Engineer: The surface this nanobody covers is a stretch of beta sheet beside a helix, with exposed isoleucines among charged residues. It belongs to a DUF2513 domain-containing protein from Hyphomicrobiales.

The target: MDMKLELDLLRELLLYVEEKADRPVSALEDITIEGWTREQIAYHVIIAAEDGLIKAIIDDVPDTEDPDIVNVAYIVNRLTGRGHEMLGVIRAPKHWRWIKAQSSKVGVATVGALFKLGQDYVKMELGLG

The starting binder: DVQLVESGGGLVQPGGSLRLSCAASGFTFSDYNMGWFRQAPGKEREFIGAINWDGSTTFYAVSVKGRFTISRDNSKNTLYLQMNSLRPEDTAVYYCAALDNGRVRDGKYYNYWGQGTLVTVSS

Folding the sequences together gives this model.
Amino acid sequence: MDMKLELDLLRELLLYVEEKADRPVSALEDITIEGWTREQIAYHVIIAAEDGLIKAIIDDVPDTEDPDIVNVAYIVNRLTGRGHEMLGVIRAPKHWRWIKAQSSKVGVATVGALFKLGQDYVKMELGLG
Amino acid sequence: DVQLVESGGGLVQPGGSLRLSCAASGFTFSDYNMGWFRQAPGKEREFIGAINWDGSTTFYAVSVKGRFTISRDNSKNTLYLQMNSLRPEDTAVYYCAALDNGRVRDGKYYNYWGQGTLVTVSS
């Protein structure tokens, strides 16, 4: 089973964490986002944590019967500063539509490339180049 | 300077109990998740368990589940490992480690490591 970076899900995950983790003590588990499976969401938690967008801990254990299956549990605390910066460039629907259009054109498949596209849009909107 | 200092290791007989402590300094302890690992001579480092930043959730390796208990006291910047029903195969150097973010079972994600304390289980 091949998991892929889904840009829409990554954005929705960051928005979810921002909304739900606005309290001094947060421990988000079993996150649900309409239209996405638990497995897809867990995969994006892993990606977001690895790229420093969220503060989270992850327990991932290979299945004893099928080594290609990994059982994942997580606890998400909050967005990091880098996570807030990412949202700053992808949050607005206008920004997001443009970013997705560019992503399709050039085949963007990484968090870093997504952030760069968001920065490029901000520069374009402000007339900085 | 970040420091993690384990203590409480020693010689204990099979079936016995031992409590390890890990004193933390140089960073905001309550912002970090903490883990315990061990390494026996000639073996790879083994994950023992972990506890999240506020102590509300713990994770254990199958080999120690039910025998070992991890706890933390954020007011004292201290992590604990209570080891019960000790066996000769629990003989190892025990390390505490601090995890900002990531996979609890994979030691490469841990930011800071203690120097270790030796536990010997033998008659």

Analyst: Every structure and effect here is predicted, with no measurements involved. Numbering is sequential along each chain, without an antibody scheme. Edits are always to the binder, and each round is compared with the best design so far, the parent sequence.

Engineer: Binder T57 rests on target I75 and D100 forms a salt bridge with target K55, while G107 and N111 make no steady contact. How would binding shift with T57I/D100N/G107E/N111Q?

Analyst: It would likely weaken, so the starting design remains the parent sequence. No reliable complex emerges, and the four edits cannot be judged separately.

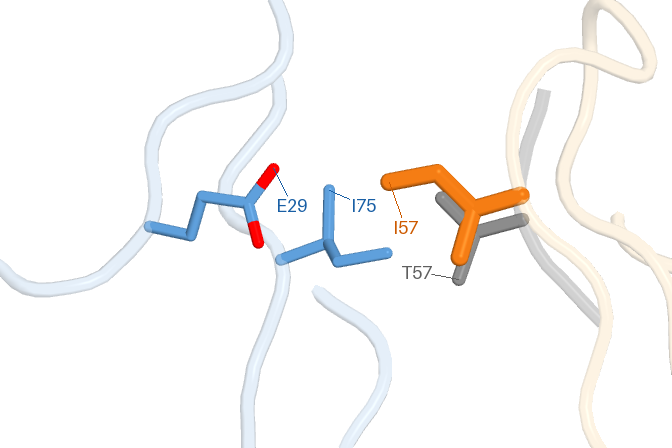
T57I is shown near target E29 and I75, with the old side chain gray, the new one orange and target residues blue. Each close-up shows one of several predicted models, with close polar atoms joined by dashes; some don't hold up in repeat predictions, and the text doesn't count them.

Engineer: In CDR3, binder G102 makes backbone-to-backbone hydrogen bonds with target A56 and I58. Does G102P bring about stronger binding?

Analyst: No, predicted binding weakens greatly, and the binder's placement becomes uncertain. Proline lacks an amide hydrogen and restricts the backbone, which probably spoils the pairing with the target strand.

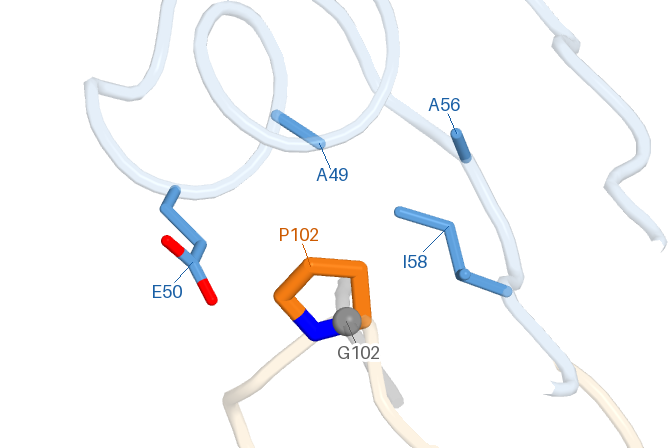
G102P is shown with target A49, E50, A56 and I58.

Engineer: Nearby, binder R103 forms salt bridges with target E50 and D60 and lies against I58, while R105 pairs with target D59 and touches V61. Does changing both along with D100 and G102, as D100P/G102P/R103N/R105E, disrupt association?

Analyst: Yes, severely in the prediction, leaving no trustworthy pose. G102P is damaging alone and may be explanation enough.

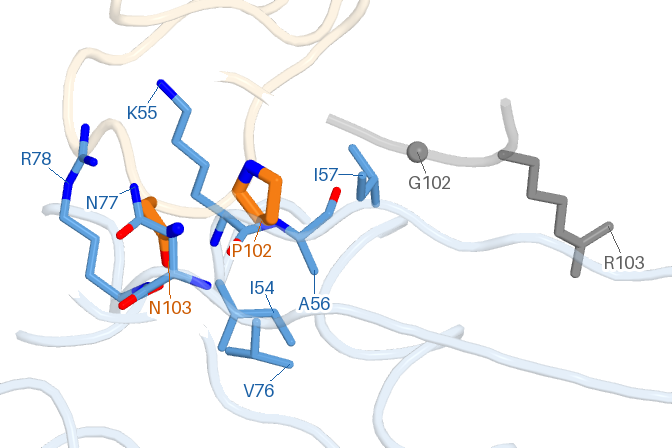
G102P and R103N are overlaid on the earlier pose, with target residues including K55, A56 and I57.

Engineer: How would binding shift with just R103Q, replacing the arginine that reaches target E50, I58 and D60?

Analyst: It would likely weaken sharply, with no dependable pose. Glutamine presumably gives up the salt bridges without supplying enough packing in return.

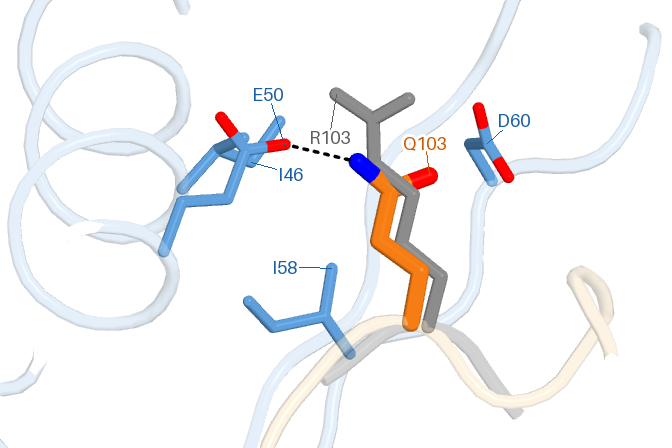
R103Q is shown with target I46, E50, I58 and D60.

Engineer: Binder N52 grazes target I57 and I75, F59 covers target I57 and D59, G102 pairs with the strand, and Y109 brushes target E50. Does N52I/F59V/G102F/Y109K give stronger binding?

Analyst: No, computed binding is far weaker, and no clear pose emerges. A ring at 102 may crowd the paired backbones, though the other edits could contribute.

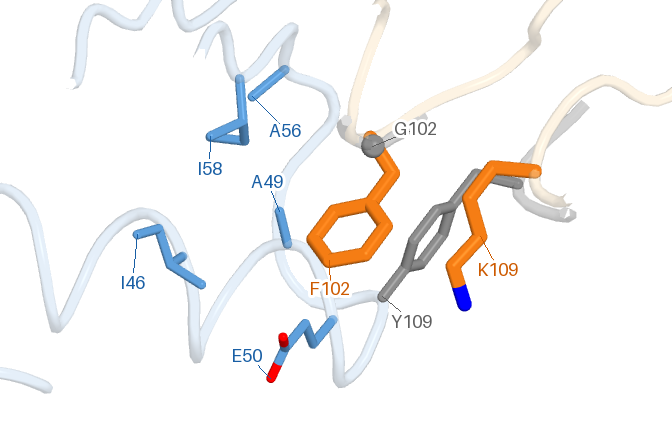
G102F and Y109K are shown with target I46, A49, E50, A56 and I58.

Engineer: Back to the CDR3 residues holding the target strand and its neighbouring charges: does D100P/G102P/R103N/R105M disrupt association?

Analyst: Yes, modelled association suffers badly, and the pose is unresolved. Methionine at 105 rescues this combination no more than glutamate does, plausibly because the proline at 102 remains.

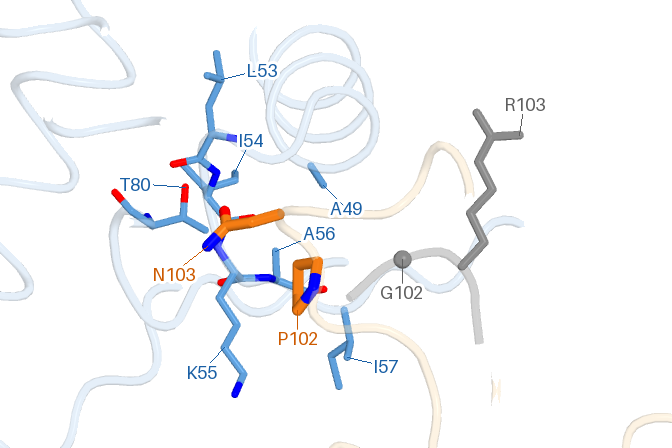
G102P and R103N are overlaid on the earlier pose, with target residues including A49, I54, K55 and A56.

Engineer: Binder D31 hydrogen-bonds through its backbone to target K55, and W53 lies on target I75 and N77. How would binding shift with D31Y/W53I/G102W/R103V, which also replaces the strand-pairing glycine and its bridging neighbour?

Analyst: It would likely fall steeply. There is no credible pose to inspect, but tryptophan in place of the tiny glycine is one suspect.

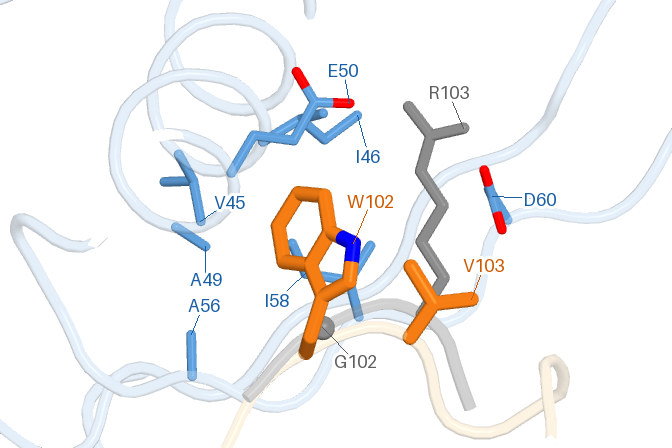
G102W and R103V are shown with target residues including I46, E50, A56 and I58.

Engineer: Binder V104 sits against target I57 and D59 and pairs with the backbone of I58, whereas N52 only skims the surface. Does N52V/V104S strengthen binding?

Analyst: No, predicted binding roughly matches the parent sequence, which stays. V52 packs against target I75. S104 keeps the backbone pairing and the contact with target I57, adding a hydrogen bond to the I58 backbone but losing the D59 packing. Gains and losses may cancel.

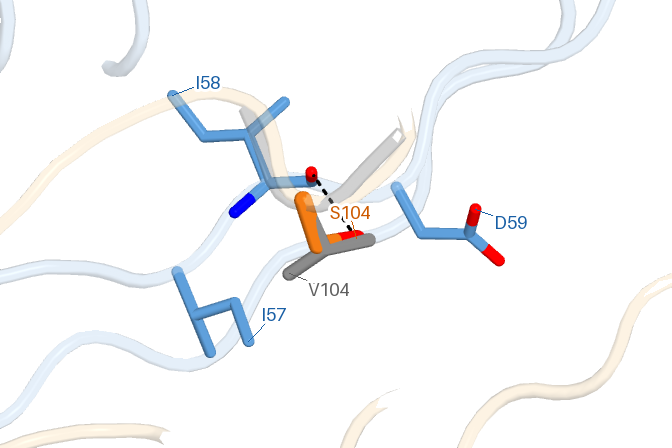
V104S is shown with target I57, I58 and D59.

Engineer: Does R103N alone, removing the arginine between target E50 and D60, disrupt association?

Analyst: Yes, association is predicted to weaken, with no settled pose. Like glutamine, asparagine probably replaces neither the charge pairing nor the cover over target I58.

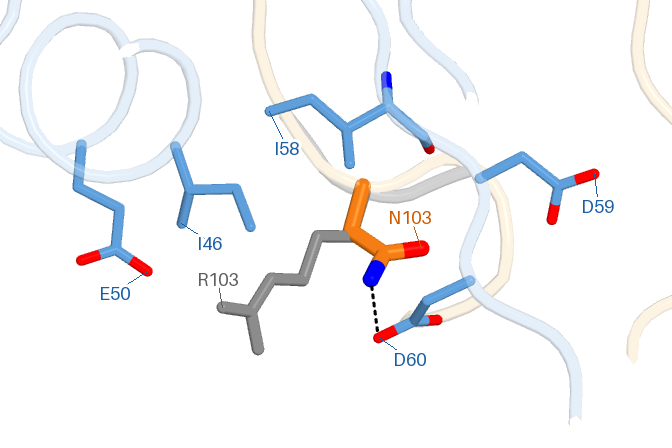
R103N is shown with target I46, E50, I58, D59 and D60.

Engineer: How would binding shift with G102M, at the glycine bonded to target A56 and I58?

Analyst: It would likely weaken greatly, and no reliable complex appears. Methionine keeps the amide hydrogen that proline lacks, which suggests the position needs glycine's small size or backbone freedom.

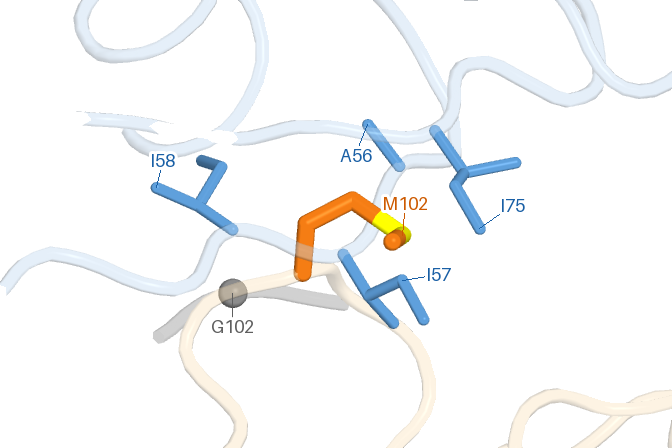
G102M is overlaid on the earlier pose, with target A56, I57, I58 and I75.

Engineer: Binder L99, in CDR3, makes only glancing contact with target I57. Does L99F bring about stronger binding?

Analyst: Yes, stronger binding is predicted, and this becomes the parent sequence. Binder F99 and W53 now both press on target I57, although D100 loses its salt bridge and R105 its contact with target V61. Better burial of the isoleucine seems to outweigh those losses.

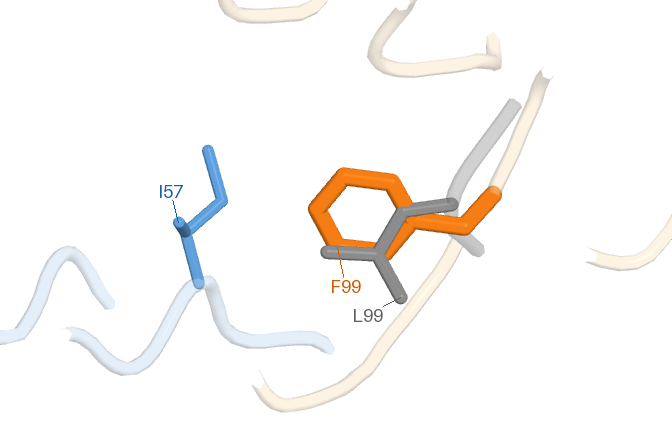
L99F is shown with target I57.

Engineer: Now binder D100 just brushes target K55 and A56, while T57 still meets target I75, R103 its two acidic partners, and V104 the strand. Does T57W/D100Y/R103H/V104Y disrupt association?

Analyst: Yes, the predicted loss is large, with no convincing pose. Four new rings may overcrowd the interface, but this round singles out none.

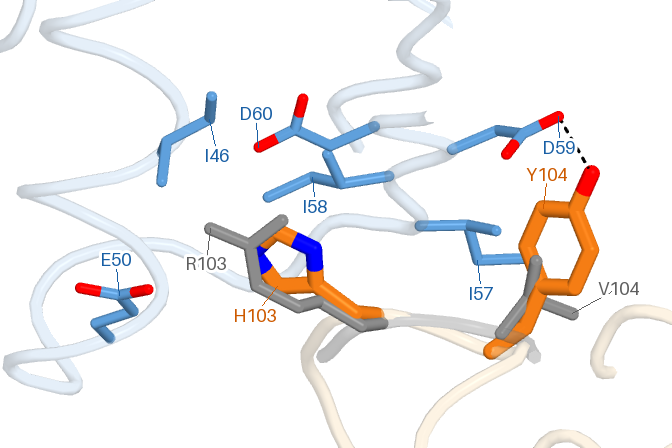
R103H and V104Y are shown with target I46, E50 and I57 through D60.

Engineer: How would binding shift with V104Y alone, where valine lies against target I57 and D59?

Analyst: It would likely weaken drastically, leaving the pose uncertain. Tyrosine may be too bulky to let the backbone pair with target I58, and could by itself account for the previous round.

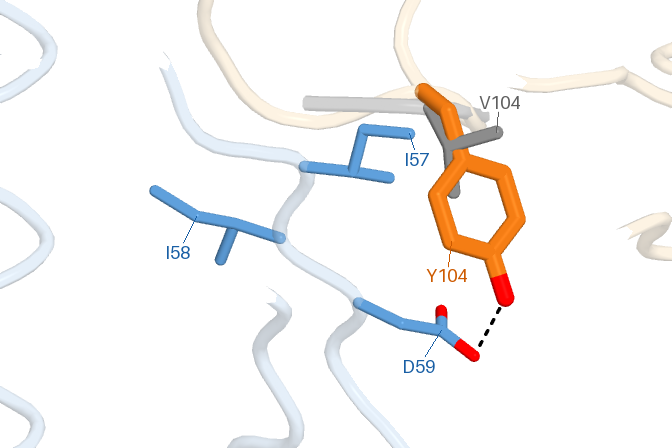
V104Y is shown with target I57, I58 and D59.

Engineer: Binder N33, in CDR1, touches target I57, as V104 does. Does N33A/V104I give stronger binding than the parent sequence?

Analyst: Yes, computed binding improves, and both edits carry forward. A33 and I104 keep their predecessors' contacts. Binder W53 gains a hydrogen bond to the backbone of target S26 and contact with V76, and D100 regains its salt bridge. The nonpolar pair probably fits better around target I57, though neither edit is isolated.

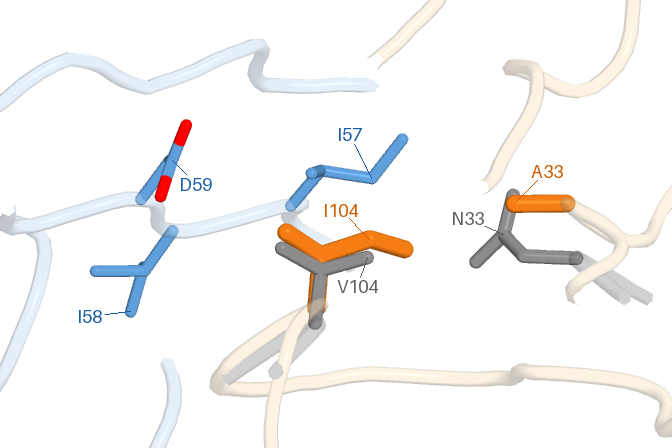
V104I and N33A are shown with target I57, I58 and D59.

Engineer: With binder A33 on target I57 and D100 paired with target K55, does A33N/D100Q disrupt association?

Analyst: Yes, modelled association weakens. Q100 hardly reaches target K55 and A56, W53 loses its two new contacts, and R105 stops packing against target D59. Restoring a polar residue beside target I57 may be the cost, with the lost charge possibly adding to it.

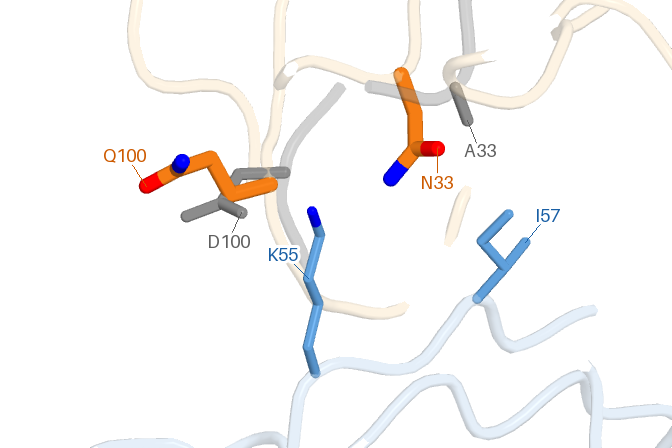
D100Q and A33N are shown with target K55 and I57.

Engineer: Binder F59 and F99 both cover target I57, while D100 and R105 pair with target K55 and D59. How would binding shift with F59D/F99I/D100S/R105G?

Analyst: It would likely weaken. The binder's new aspartate sits near the like charge of target D59, I99 and G105 make no steady contact, and S100 only grazes the target. Binder N101 also loses its hydrogen bond to target I54. Repulsion and lost contacts probably add up.

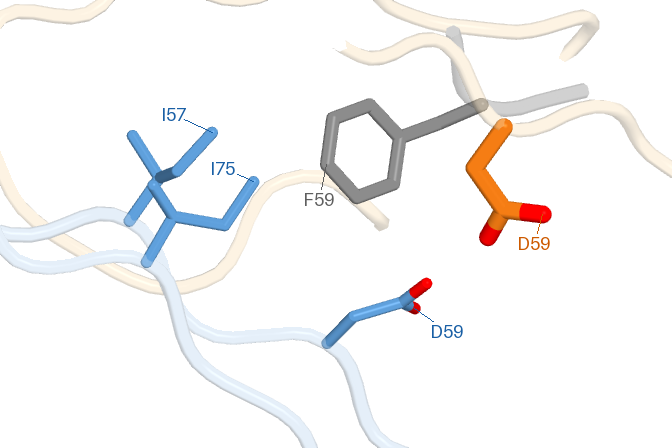
F59D is shown with target I57, D59 and I75.

Engineer: Binder D31 and D100 engage target K55, T57 rests on target I75, and R103 spans target E50, I58 and D60. Does D31T/T57I/D100G/R103F bring about stronger binding?

Analyst: Yes, predicted binding strengthens, and all four edits enter the parent sequence. F103 lies against target I46, I58 and D60, T31 meets target V25, binder I57 stays on target I75, and G100 skims target K55. The salt bridges from 100 and 103 go, as do W53's contacts with target S26 and V76. Nonpolar packing apparently more than compensates, though the credit belongs to the set.

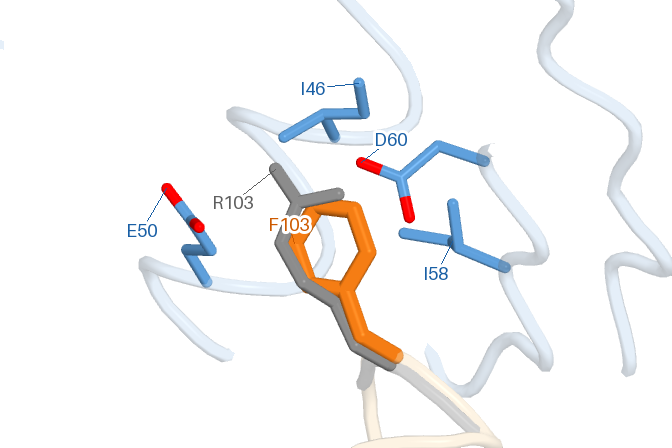
R103F is shown with target I46, E50, I58 and D60.

Engineer: Binder N52 lightly touches target I57, and F103 covers target I46, I58 and D60. Does N52T/F103N disrupt association?

Analyst: Yes, association is expected to weaken, so the parent sequence stays. T52 makes only faint contacts, N103 hydrogen-bonds to target D60, and W53 bonds to the backbone of target V25. Those bonds seem a poor trade for a ring covering two isoleucines.

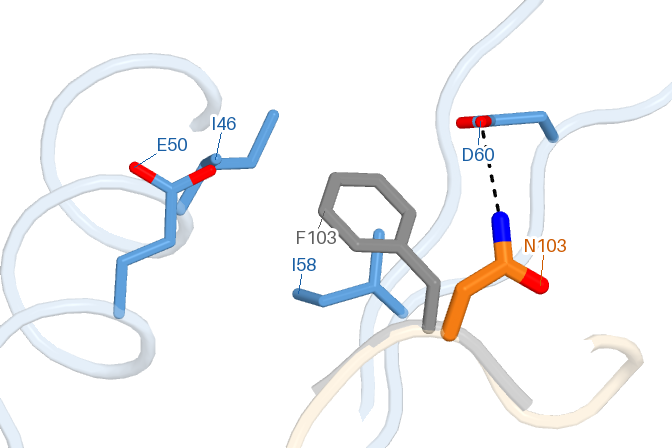
F103N is shown with target I46, E50, I58 and D60.

Engineer: Which design comes out best overall?

Analyst: The one carrying D31T/N33A/T57I/L99F/D100G/R103F/V104I. It is predicted to bind far better than the start, with a confidently modelled interface.

Its sequence: DVQLVESGGGLVQPGGSLRLSCAASGFTFSTYAMGWFRQAPGKEREFIGAINWDGSITFYAVSVKGRFTISRDNSKNTLYLQMNSLRPEDTAVYYCAAFGNGFIRDGKYYNYWGQGTLVTVSS

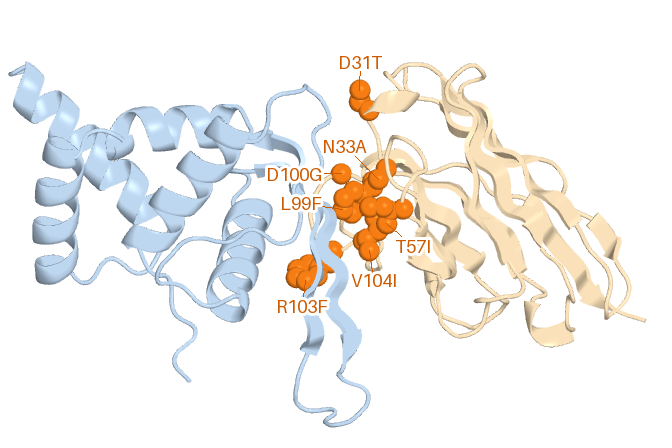
The final complex is shown with the target pale blue, the binder pale orange and side chains that differ from the start as orange spheres.

Engineer: So what does this target want from a binder?

Analyst: The predictions favor a CDR3 that pairs with the target strand, through binder G102 and residue 104 bonding to target A56 and I58. Binder N101 adds hydrogen bonds to the backbone of target A49, I54 and A56, although no edit tests it.

Around that pairing, they favor nonpolar cover for the target's isoleucines. Binder A33, W53, F59, F99 and I104 surround target I57, binder W53 and I57 cover target I75, and F103 spans target I46 and I58. Binder R105 keeps a salt bridge to target D59, while those from 100 and 103 appear dispensable when packing improves.

They argue against replacing the glycine at 102, putting asparagine or glutamine at 103, or putting a ring as large as tyrosine at 104. Less certainly, since the evidence comes from combined edits, they also disfavor an acidic side chain next to target D59.